# Side-chain chemistry at a nanobody interface with a Mytilus CS domain-containing protein

A surface that mixes hydrophobic and charged groups poses a double problem for a binder. Nonpolar side chains reward close burial, but covering them can strip water from nearby charges and backbone groups, which then need new partners. The site considered here, on a CS domain-containing protein from Mytilus, is of this kind: isoleucines and tyrosines lie among acidic and basic residues, across strands, loops and a stretch of helix.

The target sequence, which may be one domain of the protein: MAEKEEYTIPDAITEEISSKIVETYISIPGLEVKWKIPGIGTAELKNNCSVTPTFNTESLEVVAVVKKDNGVEHKYKYTVQKLPGEIIPSECSTKFKDDQITIVLKKANQSSWEVLLQRGLEQAK

The starting binder, a nanobody (VHH) of 119 residues: EVQLLESGGGEVQPGGSLRLSCAASGFTIGSGRMSWYRQAPGKQREWVSHITSGGSTGYAESVKGRFTISRDNAKNTLYLQMSSLRAEDTAVYYCARLFLRRGRLKRVWGQGTLVTVKP

This is the structural model for those sequences.
């Protein structure tokens, strides 16, 4: 088989948290984190995991790679080509827990996404 | 209490058809994405199909054109219509739903229903 490895499209749930904040919770099986103080603050990725977010005004992409003990890499790509509204890329961030990534989106305007989010952000697959 | 109960599995000859059902309780099936997975003996559980709250569907390449996912919101039931079945489709089939609770994702599974394709 001569084909390069392809990315897995992860499952996710998106929730409007407030008038300014939307969060997307992405399932990434095998993502591992470490804590400086258990349960306090935000977790950091273990060195066998990487997560690369790209935020744009109306789109986003998150690439995650999880390297197993046997050296096999599991690659994930979450893409939203057109968001329901504009975000402020410099104010967006990511947070980590075992097996999941949380994307924190800062909306540029206070218009609600609640109705549009009943279908999730699944327009980009 | 959230529960998923699959049914409709059985033995079938190659080329045959089966319809799997997944009865959901404790939540409204149409409020989010529902999925079918399968697990063949000795293999990892693999995604088969999904349907979104808006009705959009997706399929694994190995089943595309042969399987059809659907749901009946009034009966709170998910379906998988399988046709042109092959020996490689032999597996335990699971329906699944991803939930979010207090910032933590949790996938709920049914107990599974066995599909055996025998010559």
């Amino acid at each position: 088989m001569a084909e390069k490895e392809e990315y897995t499209i992860p499952d996710a749930i998106t929730e409007e948290i407030s008038s300014k904040i939307v969060e997307t919770y992405i399932s990434i099986p095998g993502l591992e984190v470490k804590w400086k103080i258990p349960g306090i603050g935000t977790a950091e990725l273990k060195n066998n995991c990487s997560v690369t977010p790209t935020f744009n005004t109306e789109s986003l992409e998150v690439v995650a790679v999880v390297k197993k003990d046997n050296g096999v890499e599991h690659k994930y790509k979450y893409t939203v080509q057109k968001l329901p509204g504009e975000i402020i890329p410099s104010e967006c961030s990511t947070k980590f827990k075992d097996d999941q990534i949380t994307i924190v989106l800062k909306k540029a305007n206070q218009s609600s996404w609640e109705v549009l989010l009943q279908r999730g952000l699944e327009q980009a697959k | 209490e959230v529960q998923l109960l699959e049914s409709g599995g059985g033995e079938v000859q190659p080329g045959g058809s089966l319809r799997l059902s997944c009865a959901a309780s404790g939540f409204t099936i149409g409020s989010g994405r529902m999925s079918w997975y399968r697990q063949a003996p000795g293999k990892q559980r693999e995604w088969v199909s999904h349907i979104t709250s808006g009705g959009s569907t997706g399929y694994a390449e190995s089943v595309k054109g042969r399987f059809t996912i659907s749901r009946d919101n009034a009966k709170n039931t998910l379906y998988l219509q399988m046709s042109s079945l092959r020996a490689e489709d032999t597996a335990v089939y699971y329906c699944a739903r991803l939930f979010l609770r207090r910032g933590r994702l949790k996938r709920v599974w049914g107990q599974g229903t066995l599909v055996t394709v025998k010559p």

All structures are predicted, and each outcome comes from comparing computed interfaces, not from measurement. Numbering is sequential along each chain and follows no antibody scheme. Each design is made from, and compared with, the best one so far, called the baseline.

In the starting model, binder R33 in CDR1 and R107 in CDR3 form salt bridges with target D11. The CDR3 leucines L98, L100 and L105 gather around target I13, while binder S53 in CDR2 hydrogen-bonds to the backbone of target Q118.

## 1. R33L and G58Y

With R33L in CDR1 and G58Y in CDR2, the design is expected to be a stronger binder. Position 33 gives up its salt bridge with target D11, although the leucine still rests against that residue. G58 has no persistent contact, whereas the tyrosine lies against target I9, Q123 and K125 and hydrogen-bonds to target E122 and the Q123 backbone. Elsewhere, binder Y37 and H50 gain hydrogen bonds to target D11, and the backbone of binder G54 bonds to that of target R119.

A ring bridging two target loops is a plausible source of the gain, but this comparison cannot separate the changes. Both enter the baseline.

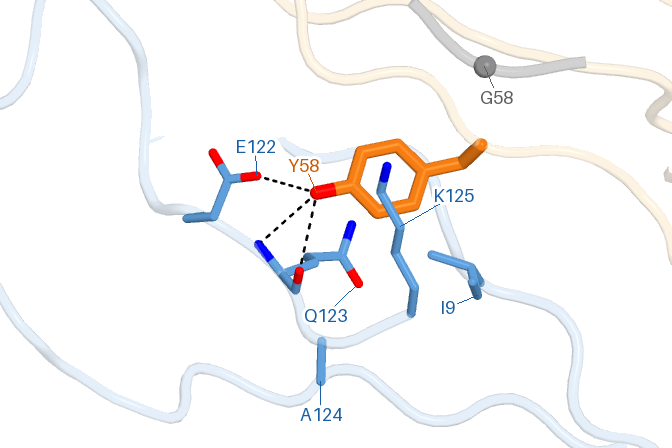
G58Y beside target I9, E122, Q123 and K125, with the old side chain in gray, the new one in orange and target residues in blue. In every panel, a dashed line is a polar contact in that particular model; the discussion ignores those that don't recur across predictions.

## 2. L105V and R107A

Combining L105V and R107A in CDR3 makes predicted affinity far lower. In the baseline, L105 nestles among target I13, Y25, I26, S27 and Q100, with a backbone hydrogen bond to Q100. Binder R107 pairs with target D11 and hydrogen-bonds to target S27.

The variant cannot be placed reliably on the target, so its contacts are unknown. Valine has less reach than leucine, and alanine offers neither charge nor side-chain hydrogen bonds, so either loss could be responsible. The baseline is unchanged.

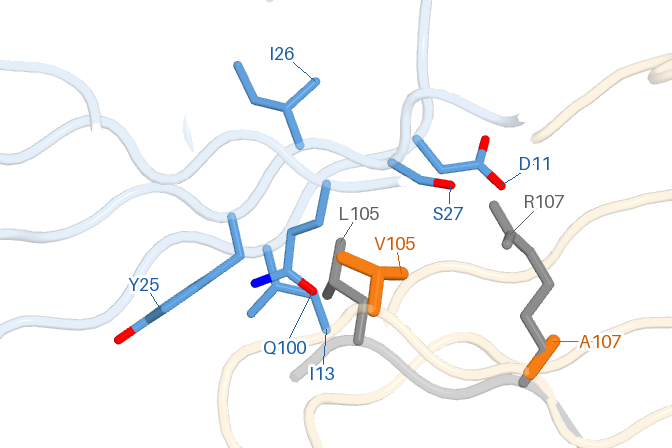
L105V and R107A laid onto the earlier design's pose, with target D11, I13, Y25, I26, S27 and Q100.

## 3. S35R and R104Q

The design carrying S35R in CDR1 and R104Q in CDR3 is expected to be a much weaker binder. Baseline S35 only grazes target D11. Binder R104 lies against target K97, despite their like charges, and hydrogen-bonds to the backbone of target D98.

On charge alone, both changes look reasonable, yet no dependable binding geometry emerges. Arginine may be too large for the space around position 35, or glutamine may fail to replace the contacts of R104. Neither change is kept.

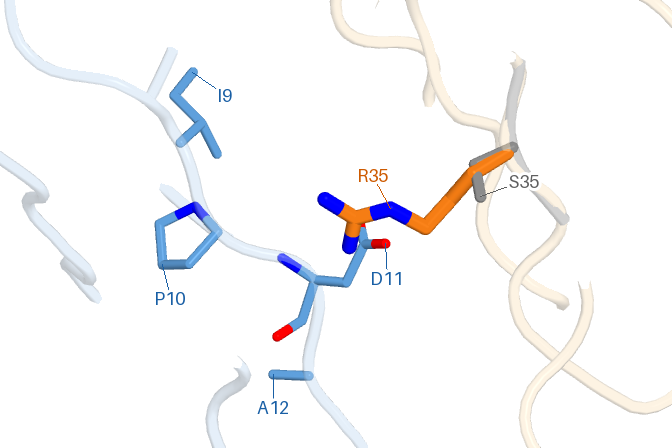
S35R superimposed on the earlier design's pose, near target I9, P10, D11 and A12.

## 4. L105W

Predicted affinity is far lower when L105W is made alone in CDR3. The leucine fits against target I13, the strand from Y25 to S27, and Q100, while the tryptophan variant has no well-defined placement. A rigid indole is probably too bulky here and could displace the backbone that bonds to target Q100. Hydrophobicity alone thus seems insufficient, and L105 stays.

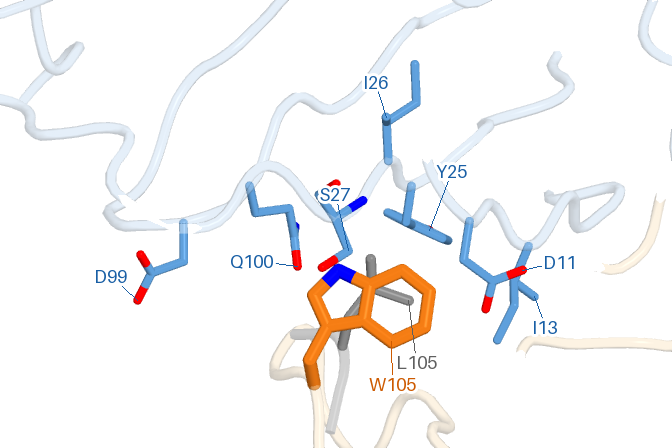
L105W among target residues including I13, Y25, I26, S27 and Q100.

## 5. L100I

The CDR3 change L100I is expected to give a much weaker binder. L100 contacts target I13, E15 and Y25, but with isoleucine the modelled complex is too uncertain to assign contacts. The two side chains are isomers, which points to shape as the cause. Isoleucine branches next to the backbone, and this may alter the loop's conformation or its fit against the target strands. The baseline retains leucine.

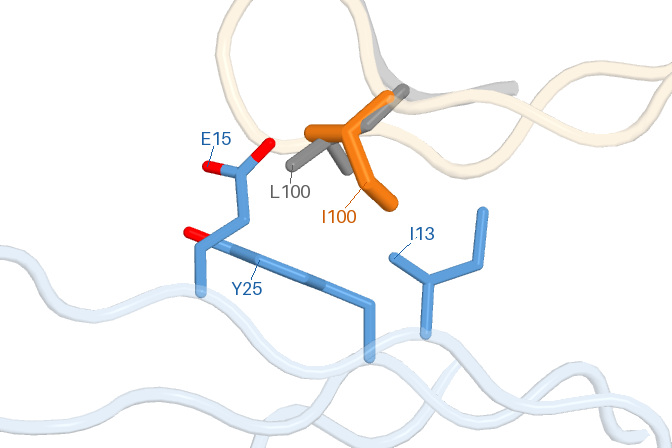
L100I with target I13, E15 and Y25.

## 6. G54S

G54S, in CDR2, sharply lowers predicted affinity. The glycine hydrogen-bonds through its backbone to target R119, and the serine variant finds no convincing orientation on the target. Glycine permits close approaches and backbone angles that other residues disfavor, so even a small side chain might distort this turn. The change is discarded.

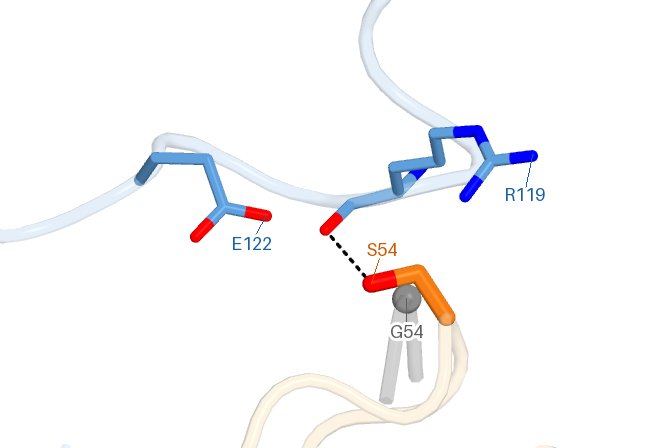
G54S next to target R119 and E122.

## 7. T52S

With T52S in CDR2, predicted affinity is higher. The residue itself makes little contact: threonine brushes target R119, and serine brushes target E122. Around it, binder H50 gains a hydrogen bond to the backbone of target I9, and binder L98 reaches target S27. Hydrogen bonds disappear between binder Y37 and H50 and target D11, and between binder S53 and the target Q118 backbone.

Removing a methyl group may let the interface settle differently, but these mixed shifts do not clearly explain the gain. S52 is carried forward.

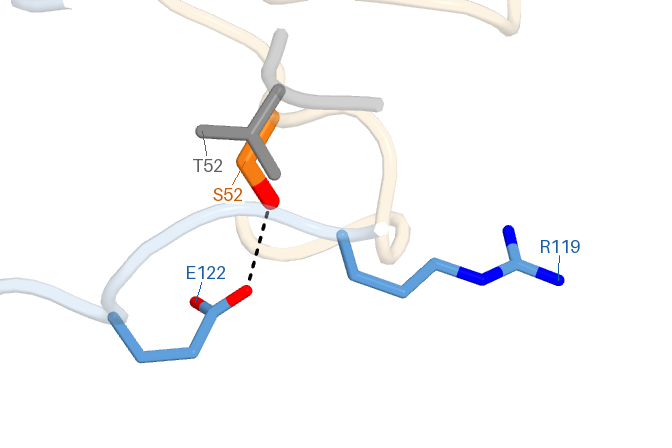
T52S alongside target R119 and E122.

## 8. L98A and R107L

A far weaker binder is expected from L98A and R107L together, both in CDR3. Baseline L98 covers target D11, A12, I13 and S27, while binder R107 supplies a salt bridge to target D11 and a hydrogen bond to target S27. The new contacts cannot be read because the binding mode is unresolved. Alanine would remove much of the packing surface and leucine the polar bonds, all on the same patch, but their shares of the loss are unknown. Both changes are dropped.

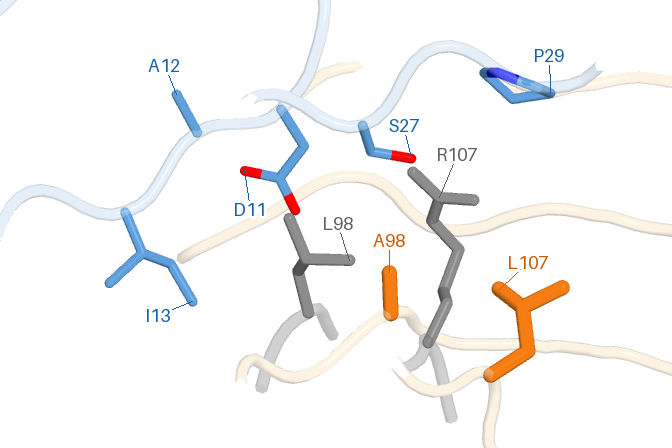
L98A and R107L with target D11, A12, I13, S27 and P29.

## 9. S53A

S53A, in CDR2, is expected to make a stronger binder. The baseline serine touches target R119 and hydrogen-bonds to it through both backbone and side chain. Alanine keeps only the packing contact.

Losing hydrogen bonds need not be costly, because a hydroxyl must give up water to bond across an interface and may gain little in the exchange. A plain methyl group may therefore suit this spot better, although the contacts alone do not establish why. A53 joins the baseline.

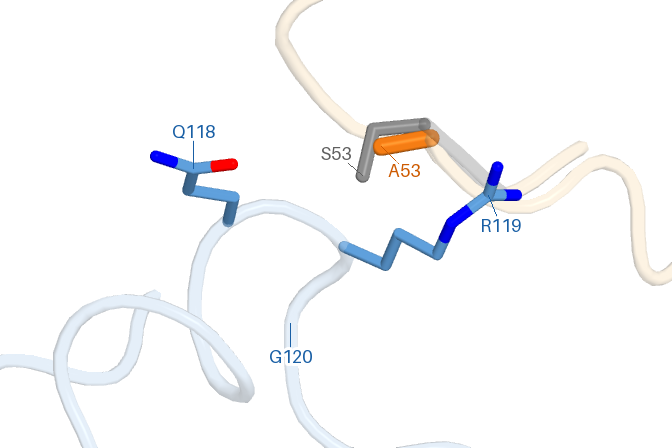
S53A near target Q118, R119 and G120.

## 10. G103Y

Predicted affinity is essentially unchanged by G103Y in CDR3. The glycine backbone hydrogen-bonds to target Q100. Tyrosine preserves that bond, adds a backbone bond to target K97 and leans against target Y25. The position appears to have room for a ring, but the added contacts bring no clear benefit, perhaps because glycine suits the loop's conformation better. The baseline keeps G103.

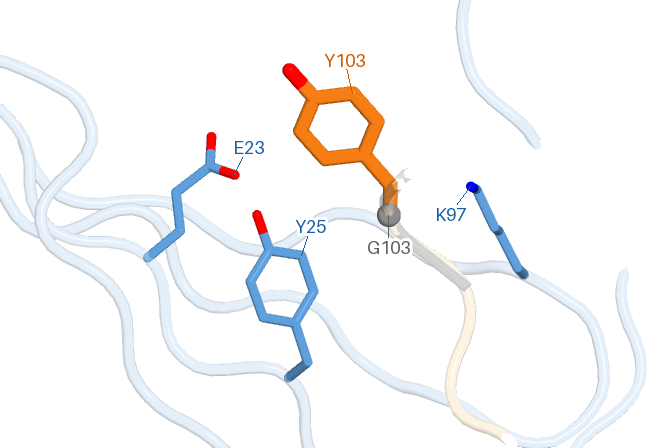
G103Y with target E23, Y25 and K97.

## 11. Y58S

Y58S in CDR2 leaves predicted affinity much lower. The tyrosine spans target I9, Q123 and K125 and bonds to the Q123 backbone, whereas serine holds no lasting contact. Binder H50 also loses its hold on target I9, and binder A53 parts from target R119. New hydrogen bonds from binder S35, Y37 and W47 to target D11 do not compensate.

This design isolates position 58 and suggests that its ring helps seat the wider CDR2 region. Y58 is retained.

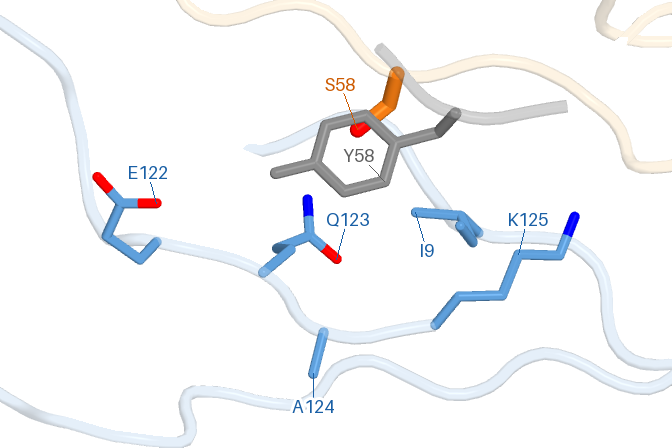
Y58S facing target I9 and the segment from E122 to K125.

## 12. L100I

Made again in CDR3, now on a baseline containing S52 and A53, L100I is still expected to give a far weaker binder. The leucine here rests on target I13 and Y25, and the isoleucine variant again lacks a trustworthy pose. The repeat suggests a local shape requirement that the CDR2 changes do not relieve. L100 remains.

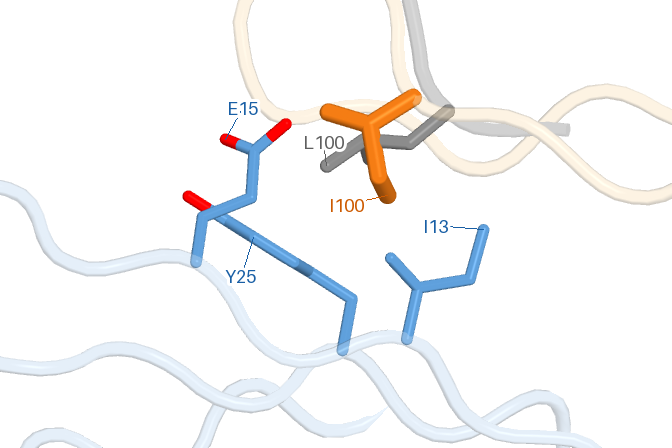
L100I shown against target I13, E15 and Y25.

## 13. A53S and Y58E

Pairing A53S with Y58E in CDR2 results in far lower predicted affinity. S53 keeps contact with target R119 and regains a hydrogen bond to its backbone. E58 still touches target I9 but loses the tyrosine's contacts with target Q123 and K125. Also lost are the packing of binder W47 against target I9, that of binder H50 against target D11, and the hydrogen bond from binder S56 to target E122.

Glutamate lacks a broad ring face, and its charge may be unwelcome near target E122. However, A53S reverses an earlier gain, so the loss cannot be assigned wholly to Y58E. The baseline stands.

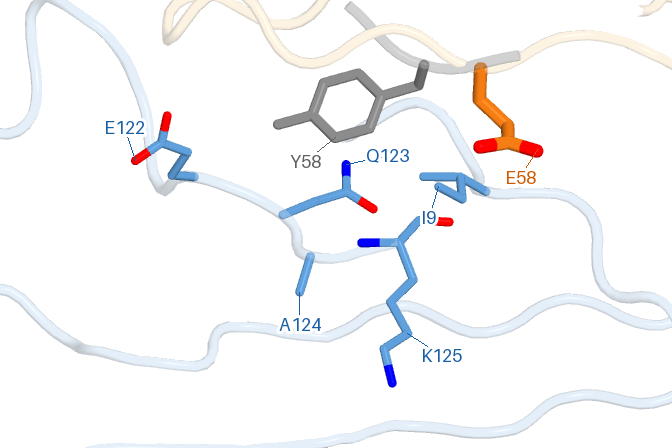
Y58E with target I9, E122, Q123, A124 and K125.

## 14. Y58A

The single CDR2 change Y58A is expected to produce a much weaker binder. Alanine maintains none of the ring's contacts with target I9, Q123 and K125. As with serine, binder H50 disengages from target I9 and binder A53 from target R119, while binder S35, Y37 and W47 bond to target D11. Since polar and nonpolar small residues behave alike, the missing tyrosine is the likely cause, and the change is not adopted.

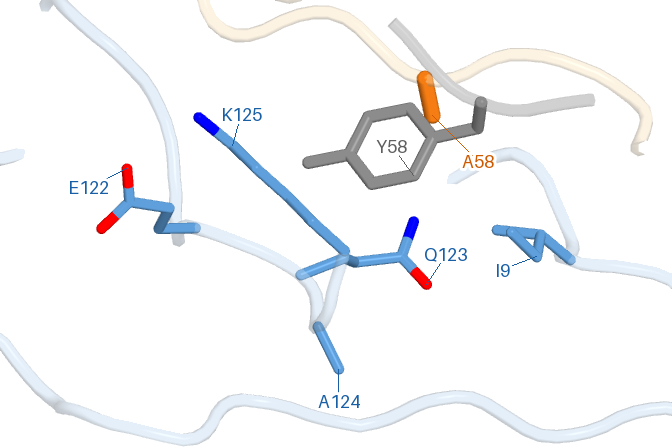
Y58A beside target I9 and residues E122 to K125.

## 15. S31D and R107L

With S31D in CDR1 and R107L in CDR3, predicted affinity is lower. S31 has a glancing contact with target Q118, and the aspartate has no consistent partner. L107 lies against target D11 but cannot reproduce the arginine's salt bridge or its hydrogen bond to target S27. Binder S35 and Y37 gain hydrogen bonds to target D11, with Y37 also pressing against it, while binder L105 loses contact with target I13.

The lost charge pair is a plausible cause, though S31D may contribute. The milder loss than in design 8 hints that L98A matters there, but the baselines also differ. Neither change is carried forward.

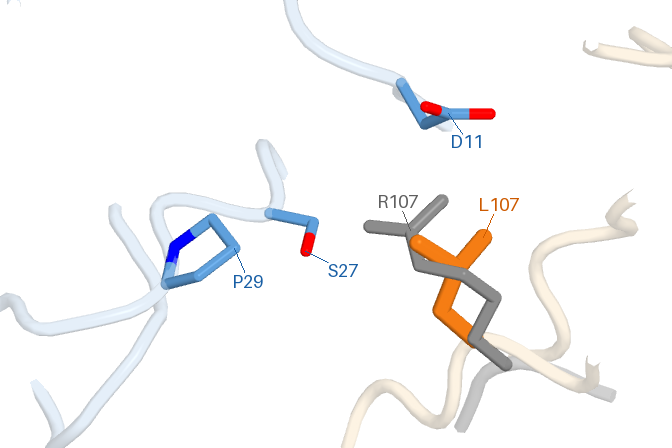
R107L near target D11, S27 and P29.

## The resulting design and the preferences of the site

Design 9 is the best overall. It carries R33L, T52S, S53A and G58Y, its interface is modelled with confidence, and its predicted affinity is far higher than that of the starting nanobody.

Its sequence: EVQLLESGGGEVQPGGSLRLSCAASGFTIGSGLMSWYRQAPGKQREWVSHISAGGSTYYAESVKGRFTISRDNAKNTLYLQMSSLRAEDTAVYYCARLFLRRGRLKRVWGQGTLVTVKP

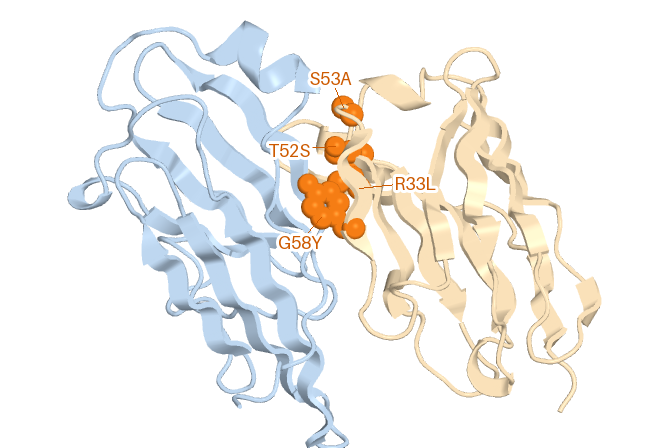
The whole final complex, with the target in pale blue, the binder in pale orange and the side chains that differ from the start as orange spheres.

The predictions favor a binder that holds the target's strands with CDR3 and its loops and helix with CDR2. In CDR3, they favor leucines at 98, 100 and 105 around target I13, and arginine at 107 opposite target D11 and S27. The evidence is most direct at 100 and 105, since 98 and 107 are changed only in combination.

In CDR2, they favor tyrosine at 58 to bridge target I9, Q123 and K125, and small residues near target R119: serine at 52, alanine at 53 and glycine at 54. Binder L33 against target D11, framework W47 against target T8 and I9, and a salt bridge from framework E61 to target K4 also feature in the model, although their separate contributions are untested.

The predictions argue against isoleucine at binder position 100, tryptophan at 105, serine at 54 and small residues at 58, and less directly against glutamate at 58 or arginine at 35. Tyrosine at 103 is tolerated without clear benefit. Across this site, they favor side chains of well-matched size and shape over the simple addition of hydrogen bonds or bulk.